The target is an aspartate dehydrogenase domain-containing protein from Enterocloster clostridioformis, and the starting design is an 80-residue minibinder.

Target sequence: MERINQAGSESEAKLYVASGAIGGFDLMRAVRFGGLGDAEIHTTKNPHSLNGAPYLDGKELPEHQEQLVFKGSSREAIAGFPKNVNVAVSMALATLGVDETRVKISSCPGLEINIHDIRLNGDFGTIEIKVAVKPSEKNAKSSTLAAWSVLALLEKMSQTIML

Starting design: GFSMEQVAVYDVKSGDLDRDTLREIYDDLGLSGWEPIGIVVNSDSPVFLPSLLRRGDTYGALLYDNEESKIYVYKITRHH

Computed backbone of the complex, before any changes:
């Protein structure tokens, strides 16, 4: 509590949020007004990225077989895979919250990227968003899209009319 | 437009990204006293800690990679 209050007072102005490793937040926020009833994210990662998670309890995932590793609420996913659910937390905050959003996590041997499949259902119909972005040589590691989202945010903030 | 350059990489202690760690990184990079303007969402706290800073036409961005337990630091410069 005190750390949160101190962080808030150090940040006297409105804080902007870069979308991180996914996008579509404008759409997610909009469809809440359109009768959003269901939100799910399915994340697929290399088994090496998932091994060591509390949910696995020391077991290592197969090196040669794709499998569904987890299915549950976003809250349960945060507890089981605390280092692997950045996008699920973001989706939950933008939509129905951690208790009302669902997560699937799959292991895919040999996968060099993370794949995120978001599905939103409601009175408006169905929206599906798939993110499968390759790393670039200029932006190392798994967070390339996150770095670009910062640039996009800064460009938006620096211009008179931004959409 | 903008240019972006990765200027540093820090290893984060297991499970411990907090205000004191960020302050040490800010001090080390000469970013103390820059204007905090935003955050980048990640799976760990601190979503509410500033990770995007500005001084004039220059920005510093700290992007936490939870899977690698690293912080990537970018310098971003606006060009006219």
């Amino acid at each position: 509590m005190e750390r949160i209050n101190q962080a808030g007072s150090e940040s006297e102005a409105k804080l902007y949020v870069a979308s991180g490793a996914i996008g579509g937040f404008d759409l997610m926020r909009a469809v809440r007004f359109g009768g959003l009833g269901d939100a799910e994210i399915h994340t697929t990662k290399n088994p090496h990225s998932l091994n060591g998670a509390p949910y696995l309890d020391g077991k290592e995932l197969p090196e040669h077989q794709e499998q569904l590793v987890f299915k549950g609420s976003s809250r349960e996913a945060i507890a089981g895979f605390p280092k692997n659910v950045n996008v699920a937390v973001s989706m939950a905050l933008a939509t129905l919250g951690v208790d009302e959003t669902r997560v699937k996590i799959s292991s895919c041997p040999g996968l060099e990227i993370n794949i995120h499949d978001i599905r939103l259902n409601g009175d408006f119909g169905t929206i599906e968003i798939k993110v499968a972005v390759k790393p670039s040589e200029k932006n190392a590691k798994s967070s390339t899209l996150a770095a670009w989202s910062v640039l996009a945010l800064l460009e938006k903030m620096s211009q008179t009319i931004m959409l | 437009g903008f240019s972006m350059e990765q200027v540093a990489v820090y290893d984060v202690k297991s499970g411990d990204l907090d205000r004191d760690t960020l302050r040490e990184i800010y001090d080390d990079l000469g970013l103390s006293g820059w204007e905090p303007i935003g955050i980048v969402v990640n799976s760990d706290s601190p979503v509410f800690l500033p990770s995007l800073l500005r001084r004039g036409d220059t920005y510093g961005a700290l992007l936490y990679d939870n899977e690698e337990s690293k912080i990537y630091v970018y310098k971003i410069t606006r060009h006219h």

Structures and binding effects alike come from computer models, not from measurement. The binder's second strand runs alongside a target strand, with Ile37 and Ile39 forming backbone hydrogen bonds to the target's Tyr16 and Ala18. Binder residues Phe2, Met4, Leu52, Tyr59, Leu63, Tyr74 and Ile76 cover a target helix bearing Ala146, Ala147, Val150, Leu151 and Leu154. Binder loops reach the target's Lys45, Lys83, Asn86 and Lys141.

Each variant is made from, and compared with, the best design so far, called the template. Edits always refer to binder positions.

## Variant 1: P50I

Pro50 lies in a binder loop and has no steady contact with the target. Replacing it with isoleucine is predicted to diminish binding. The variant cannot be placed reliably on the target, so contacts offer no explanation. Proline restricts the backbone, and its loss may loosen the loop. The template is unchanged.

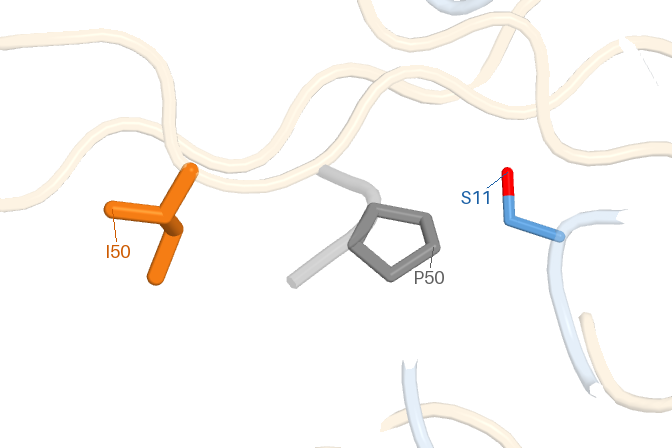
P50I is laid onto the earlier pose near target Ser11, with the old side chain gray, the new one orange and target residues blue. The close-ups each come from a single predicted structure, whose polar contacts are dashed; a bond that most other predictions lack is treated as absent in the text.

## Variant 2: P50F

The same loop proline, free of lasting target contacts, now becomes phenylalanine. Predicted affinity falls sharply, and the binding pose is again uncertain. Since both a branched and an aromatic replacement do worse, proline's effect on loop shape is a plausible common cause. Pro50 stays.

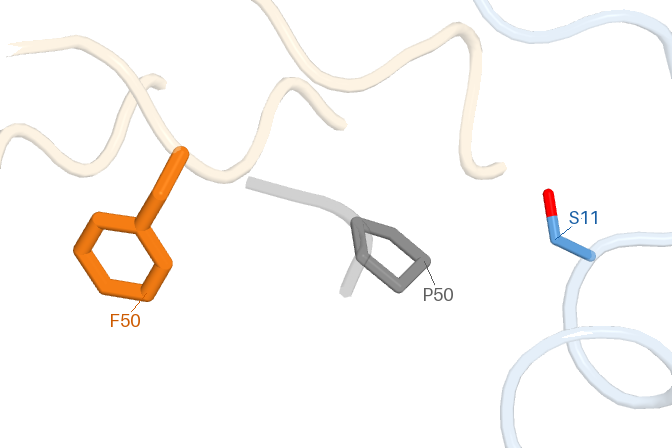
P50F is laid onto the earlier pose near target Ser11.

## Variant 3: E68D

Binder Glu68, in a loop, rests against the target's Lys141. Aspartate keeps its charge on a shorter side chain. The variant ranks about level with the template. Asp68 makes no steady target contact, and the hydrogen bond from binder Asn66 to the backbone of target Lys83 also disappears. These contacts seem to contribute little, and the edit is not kept.

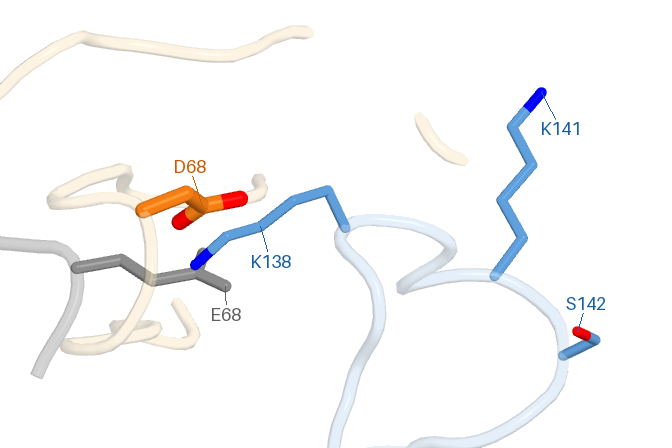
E68D is shown with target Lys138, Lys141 and Ser142.

## Variant 4: S43D

Ser43, in the loop after the binder's second strand, forms a backbone hydrogen bond to target Asn86. Aspartate here is predicted to boost binding. Asp43 lies against the target's Ala21 and Asn114 and forms hydrogen bonds with Asn114 and His116. Nearby, binder Val41 trades target Val17 for Ser19, Asn86 and Val87, while binder Glu67 loses its salt bridge to target Lys45. A carboxylate is a good hydrogen-bond acceptor, and it probably anchors the loop at this polar site. The variant becomes the template.

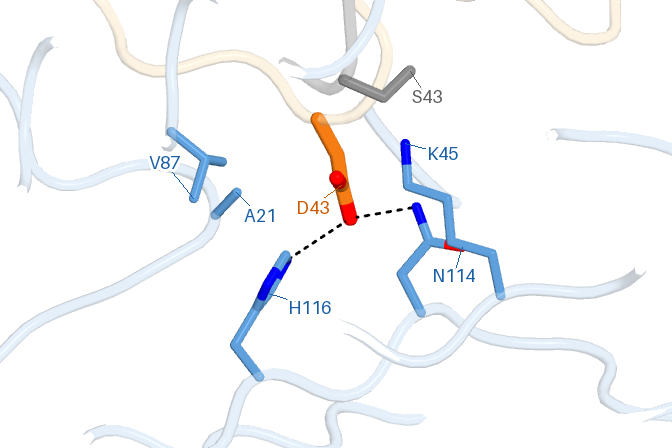
S43D is shown with target Ala21, Lys45, Val87, Asn114 and His116, the old binder laid onto the new pose.

## Variant 5: I39V and A61G

Both edits shrink side chains on binder strands. Ile39 touches target Leu15 and pairs through its backbone with Tyr16 and Ala18, while Ala61 grazes target Val150. The variant is predicted to bind far worse, and no dependable pose emerges. Valine may cover Leu15 less well, and glycine may weaken the binder's sheet, but the two effects cannot be separated. Neither edit is kept.

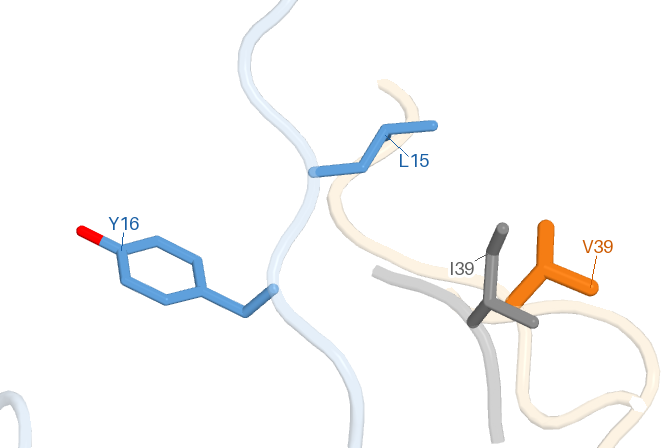
I39V is laid onto the earlier pose beside target Leu15 and Tyr16.

## Variant 6: S45E and G60A

Binder Ser45, in a loop, forms a backbone hydrogen bond with target Lys83 and also bonds to Asn86. Gly60, on the fourth strand, has no steady target contact. Together the edits are predicted to stabilize the complex. Glu45 retains serine's bonds, Ala60 stays clear of the target, and binder Val41 gains contact with target Ile22. So small a change in contacts does not explain the gain. Alanine may firm up the strand, but neither edit can be credited alone. Both enter the template.

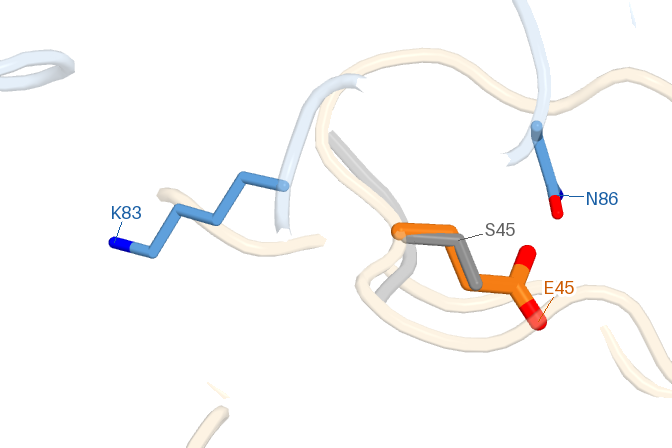
S45E is shown with target Lys83 and Asn86.

## Variant 7: A61K

Ala61, on the binder's fourth strand, only brushes target Val150. With lysine in its place, the design ranks lower. Lys61 does lie against Val150, but binder Phe2, Val40 and Leu63 lose contact with target Ser158, Ala146 and Ala147, respectively. A long, charged side chain probably fits poorly against this nonpolar helix face and displaces its neighbors. Alanine is retained.

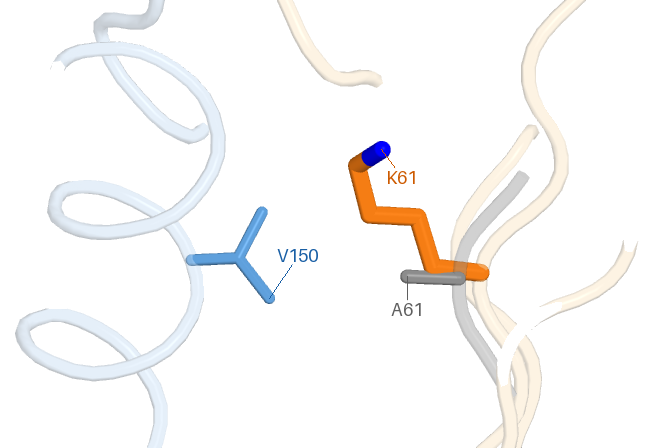
A61K is shown beside target Val150.

## Variant 8: N42V

Binder Asn42 sits in the loop after the second strand, lightly touching the target's Ala21, Asn86 and Ala146. The change to valine is predicted to destabilize the complex severely. Val42 meets Ala146, but the pose shifts. Despite added contacts along the target helix, binder Ile37 and Ile39 lose their backbone bonds to target Tyr16 and Ala18. Asparagine may permit a loop shape that branched valine resists, and the extra nonpolar contact apparently cannot repay the lost strand pairing. The template stands.

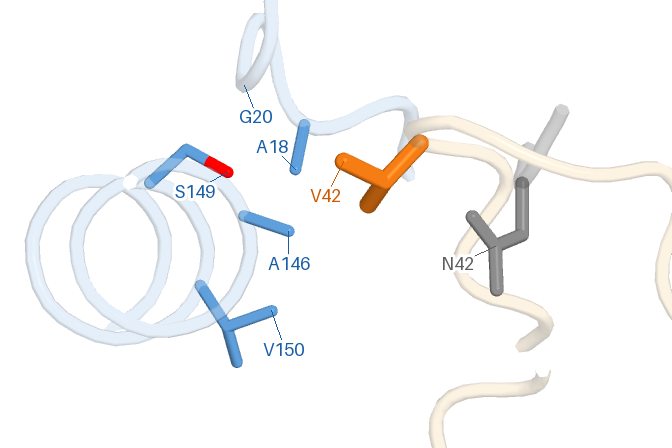
N42V is shown with target Ala18, Gly20, Ala146, Ser149 and Val150, the old binder laid onto the new pose.

## Variant 9: E45G and L63F

The binder's loop residue Glu45 bonds to target Asn86 and to the backbone of Lys83. Leu63, on the fourth strand, covers target Ala146 and Ala147. Predicted affinity falls with this pair of edits. Phe63 extends its reach to Val150, but Gly45 keeps only a backbone bond to Asn86, and binder Val41 loses target Ile22 and Phe25. Glycine may slacken the loop, or the larger ring may push the binder off its seat. Both edits are dropped.

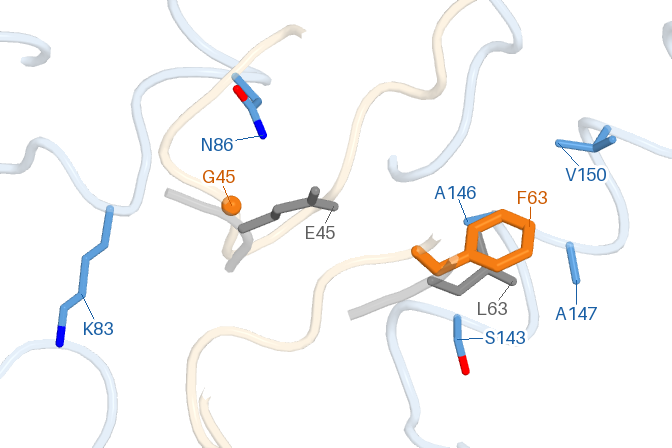
L63F and E45G are shown with target Lys83, Asn86, Ser143, Ala146, Ala147 and Val150.

## Variant 10: Y72F and Y74M

Both tyrosines lie on the binder's fifth strand. In the current template, Tyr72 has no steady target contact and Tyr74 just reaches target Ser142. The variant is predicted to bind better. Phe72 and Met74 both settle against target Lys141, and Met74 also meets Ser142. Elsewhere, binder Met4 gains Ser142 and Glu45 gains a backbone bond with target Asn86. Less polar side chains may suit the hydrocarbon stem of Lys141, though each edit's share is unknown. Both are carried forward.

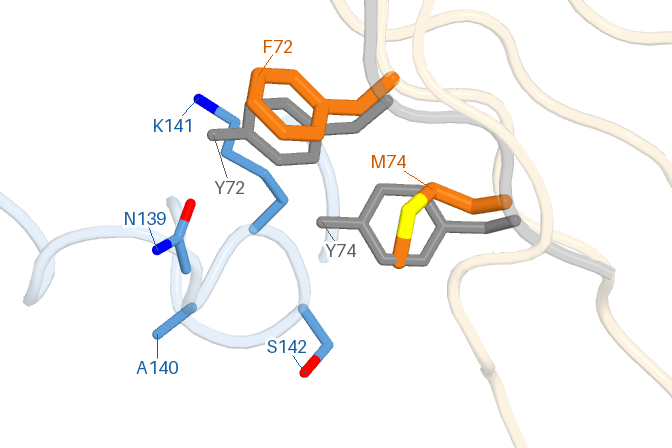
Y74M and Y72F are shown with target Asn139, Ala140, Lys141 and Ser142.

## Variant 11: G15A

Gly15 lies in a binder loop and makes no lasting contact with the target. Alanine at this position ranks higher. It makes no such contact either, although binder Leu63 gains target Ala146 and binder Asn66 loses a hydrogen bond to target Lys83. The contacts give no clear reason for the result, but alanine may reduce the loop's flexibility. The edit joins the template.

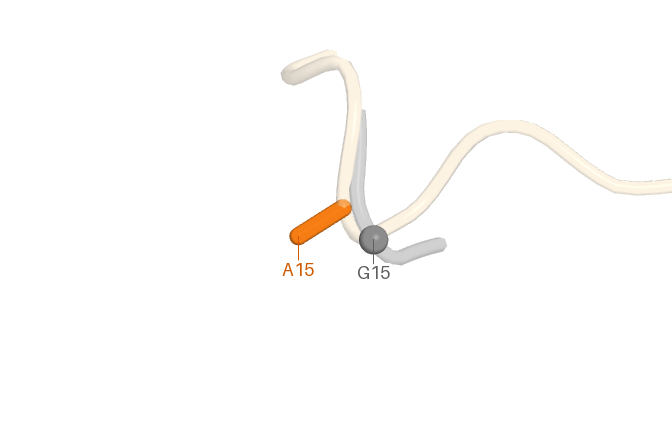
G15A is shown with no target residue close enough to be drawn.

## Variant 12: I76L

Ile76, on the binder's fifth strand, contacts target Leu154. Its isomer leucine is predicted to diminish binding greatly. Leu76 touches more of the helix, adding Val150 and Leu151, yet binder Ser14 loses target Lys83, Ile39 loses target Leu15, and Val40 loses its backbone bond to target Asn86. Isoleucine branches close to the backbone and favors strands, so leucine may alter how the whole sheet sits. Ile76 remains.

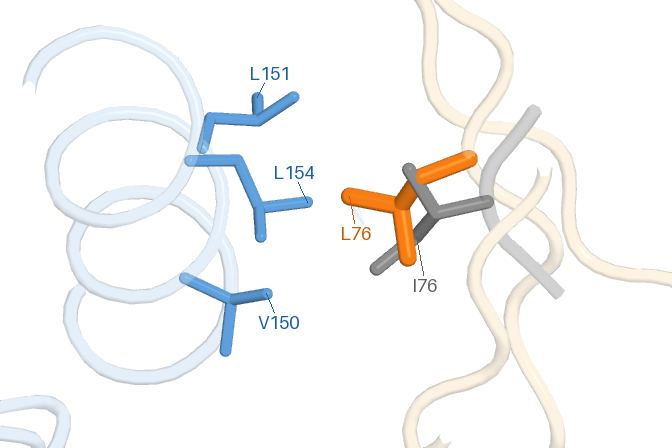
I76L is shown with target Val150, Leu151 and Leu154.

## Variant 13: S14N and G33D

Both positions lie in binder loops, where Ser14 touches target Lys83 and Gly33 has no steady partner on the target. The variant is predicted to bind worse. Neither new side chain holds a target contact. Binder Glu45 also loses its backbone bond with Lys83, although Asn66 regains a hydrogen bond to that residue. A poorer fit around Lys83 could be responsible, as could losing a flexible glycine. Neither edit is adopted.

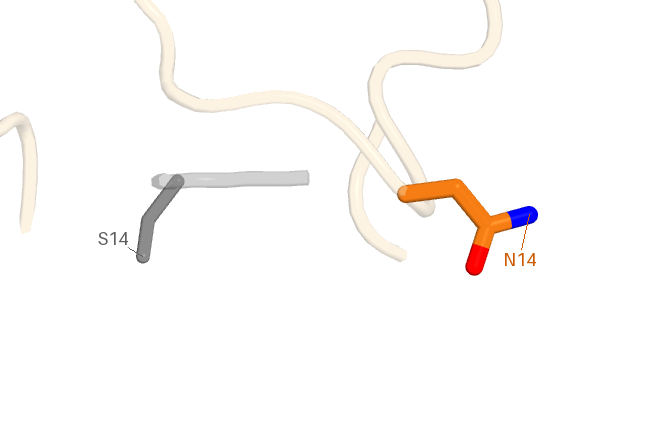
S14N is shown with the old binder laid onto the new pose and no target residue close enough to be drawn.

## Variant 14: M4L and E35Q

Met4, on the binder's first strand, spans target Ser142, Ala147 and Leu151. Glu35, on the second strand, has no steady target contact. Predicted affinity falls steeply. Leu4 keeps Ser142 and Leu151 but misses Ala147, binder Leu63 loses target Ala146, and Gln35 finds no lasting partner. The shorter, branched leucine may fill this space less well than flexible methionine, though this variant alone cannot separate the edits. The template is kept.

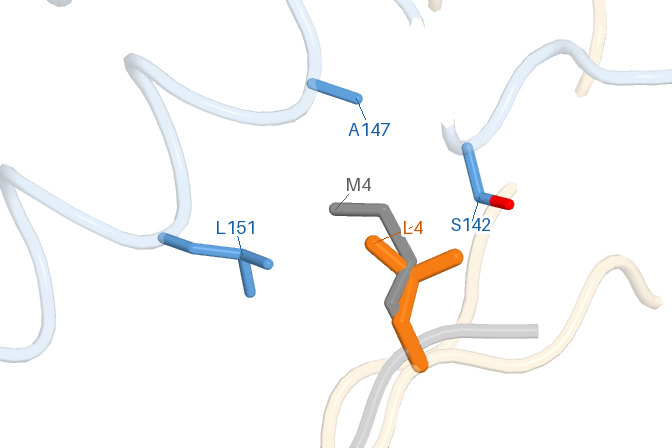
M4L is shown with target Ser142, Ala147 and Leu151.

## Variant 15: E35Q

Binder Glu35, which holds no target contact, now becomes glutamine on its own. Predicted binding is essentially unchanged. Gln35 likewise makes no steady contact, so the charge here seems unimportant. This points to M4L as the likely cause of the large loss in the previous variant. The edit is not kept.

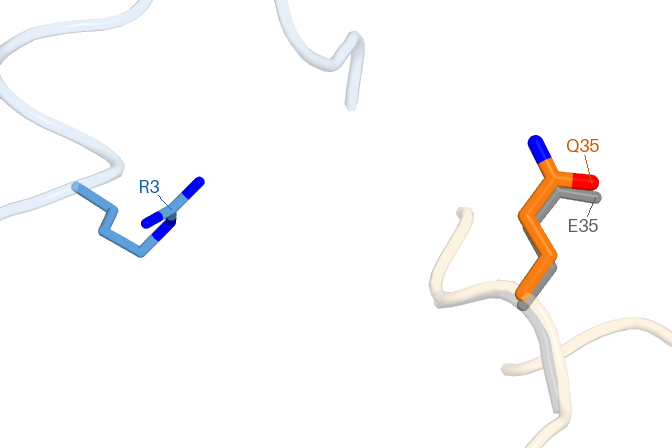
E35Q is shown near target Arg3.

## The final design

The best design is variant 11, which carries G15A, S43D, S45E, G60A, Y72F and Y74M. It ranks far higher than the starting design, and its interface is predicted with confidence.

Final sequence: GFSMEQVAVYDVKSADLDRDTLREIYDDLGLSGWEPIGIVVNDDEPVFLPSLLRRGDTYAALLYDNEESKIFVMKITRHH

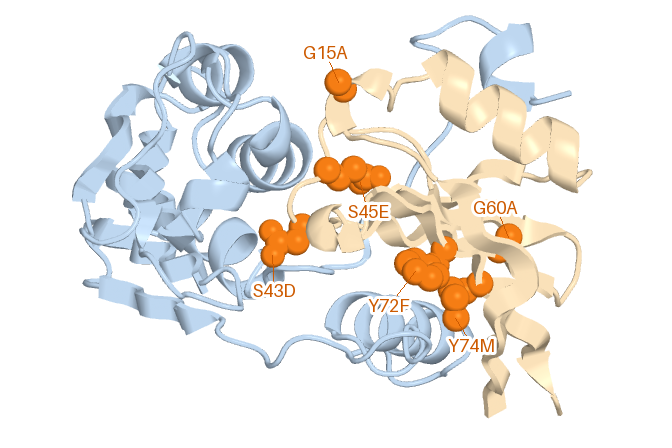
The final complex is shown with the target pale blue, the binder pale orange and the side chains that differ from the start as orange spheres.

## What the target wants from a binder

The predictions favor a binder that pairs a strand with target Tyr16 and Ala18, here through Ile37 and Ile39, and covers the target helix from Ala146 to Leu154 with well-fitted nonpolar side chains. On the binder, that means methionine at 4, alanine at 61 and isoleucine at 76, supported by Phe2, Leu52, Tyr59 and Leu63. Phenylalanine at 72 and methionine at 74 are favored as a pair beside target Lys141 and Ser142.

The binder loop after the paired strand supplies the polar anchor. The predictions favor aspartate at 43 for target Asn114 and His116, asparagine at 42, and backbone bonds from position 45 to target Lys83 and Asn86, with Val41 and Phe48 adding nonpolar contact. Binder residues without target contacts also appear to matter, with proline preferred at 50 and alanine at 15.

The edits to avoid, by these predictions, are lysine at 61, valine at 42, isoleucine or phenylalanine at 50, and leucine at 76 and probably at 4. Variants that introduce glycine at 45 or 61 also rank lower, though each carries a second edit. Added contact with the target helix is not favored when it costs the strand pairing or the loop's hydrogen bonds.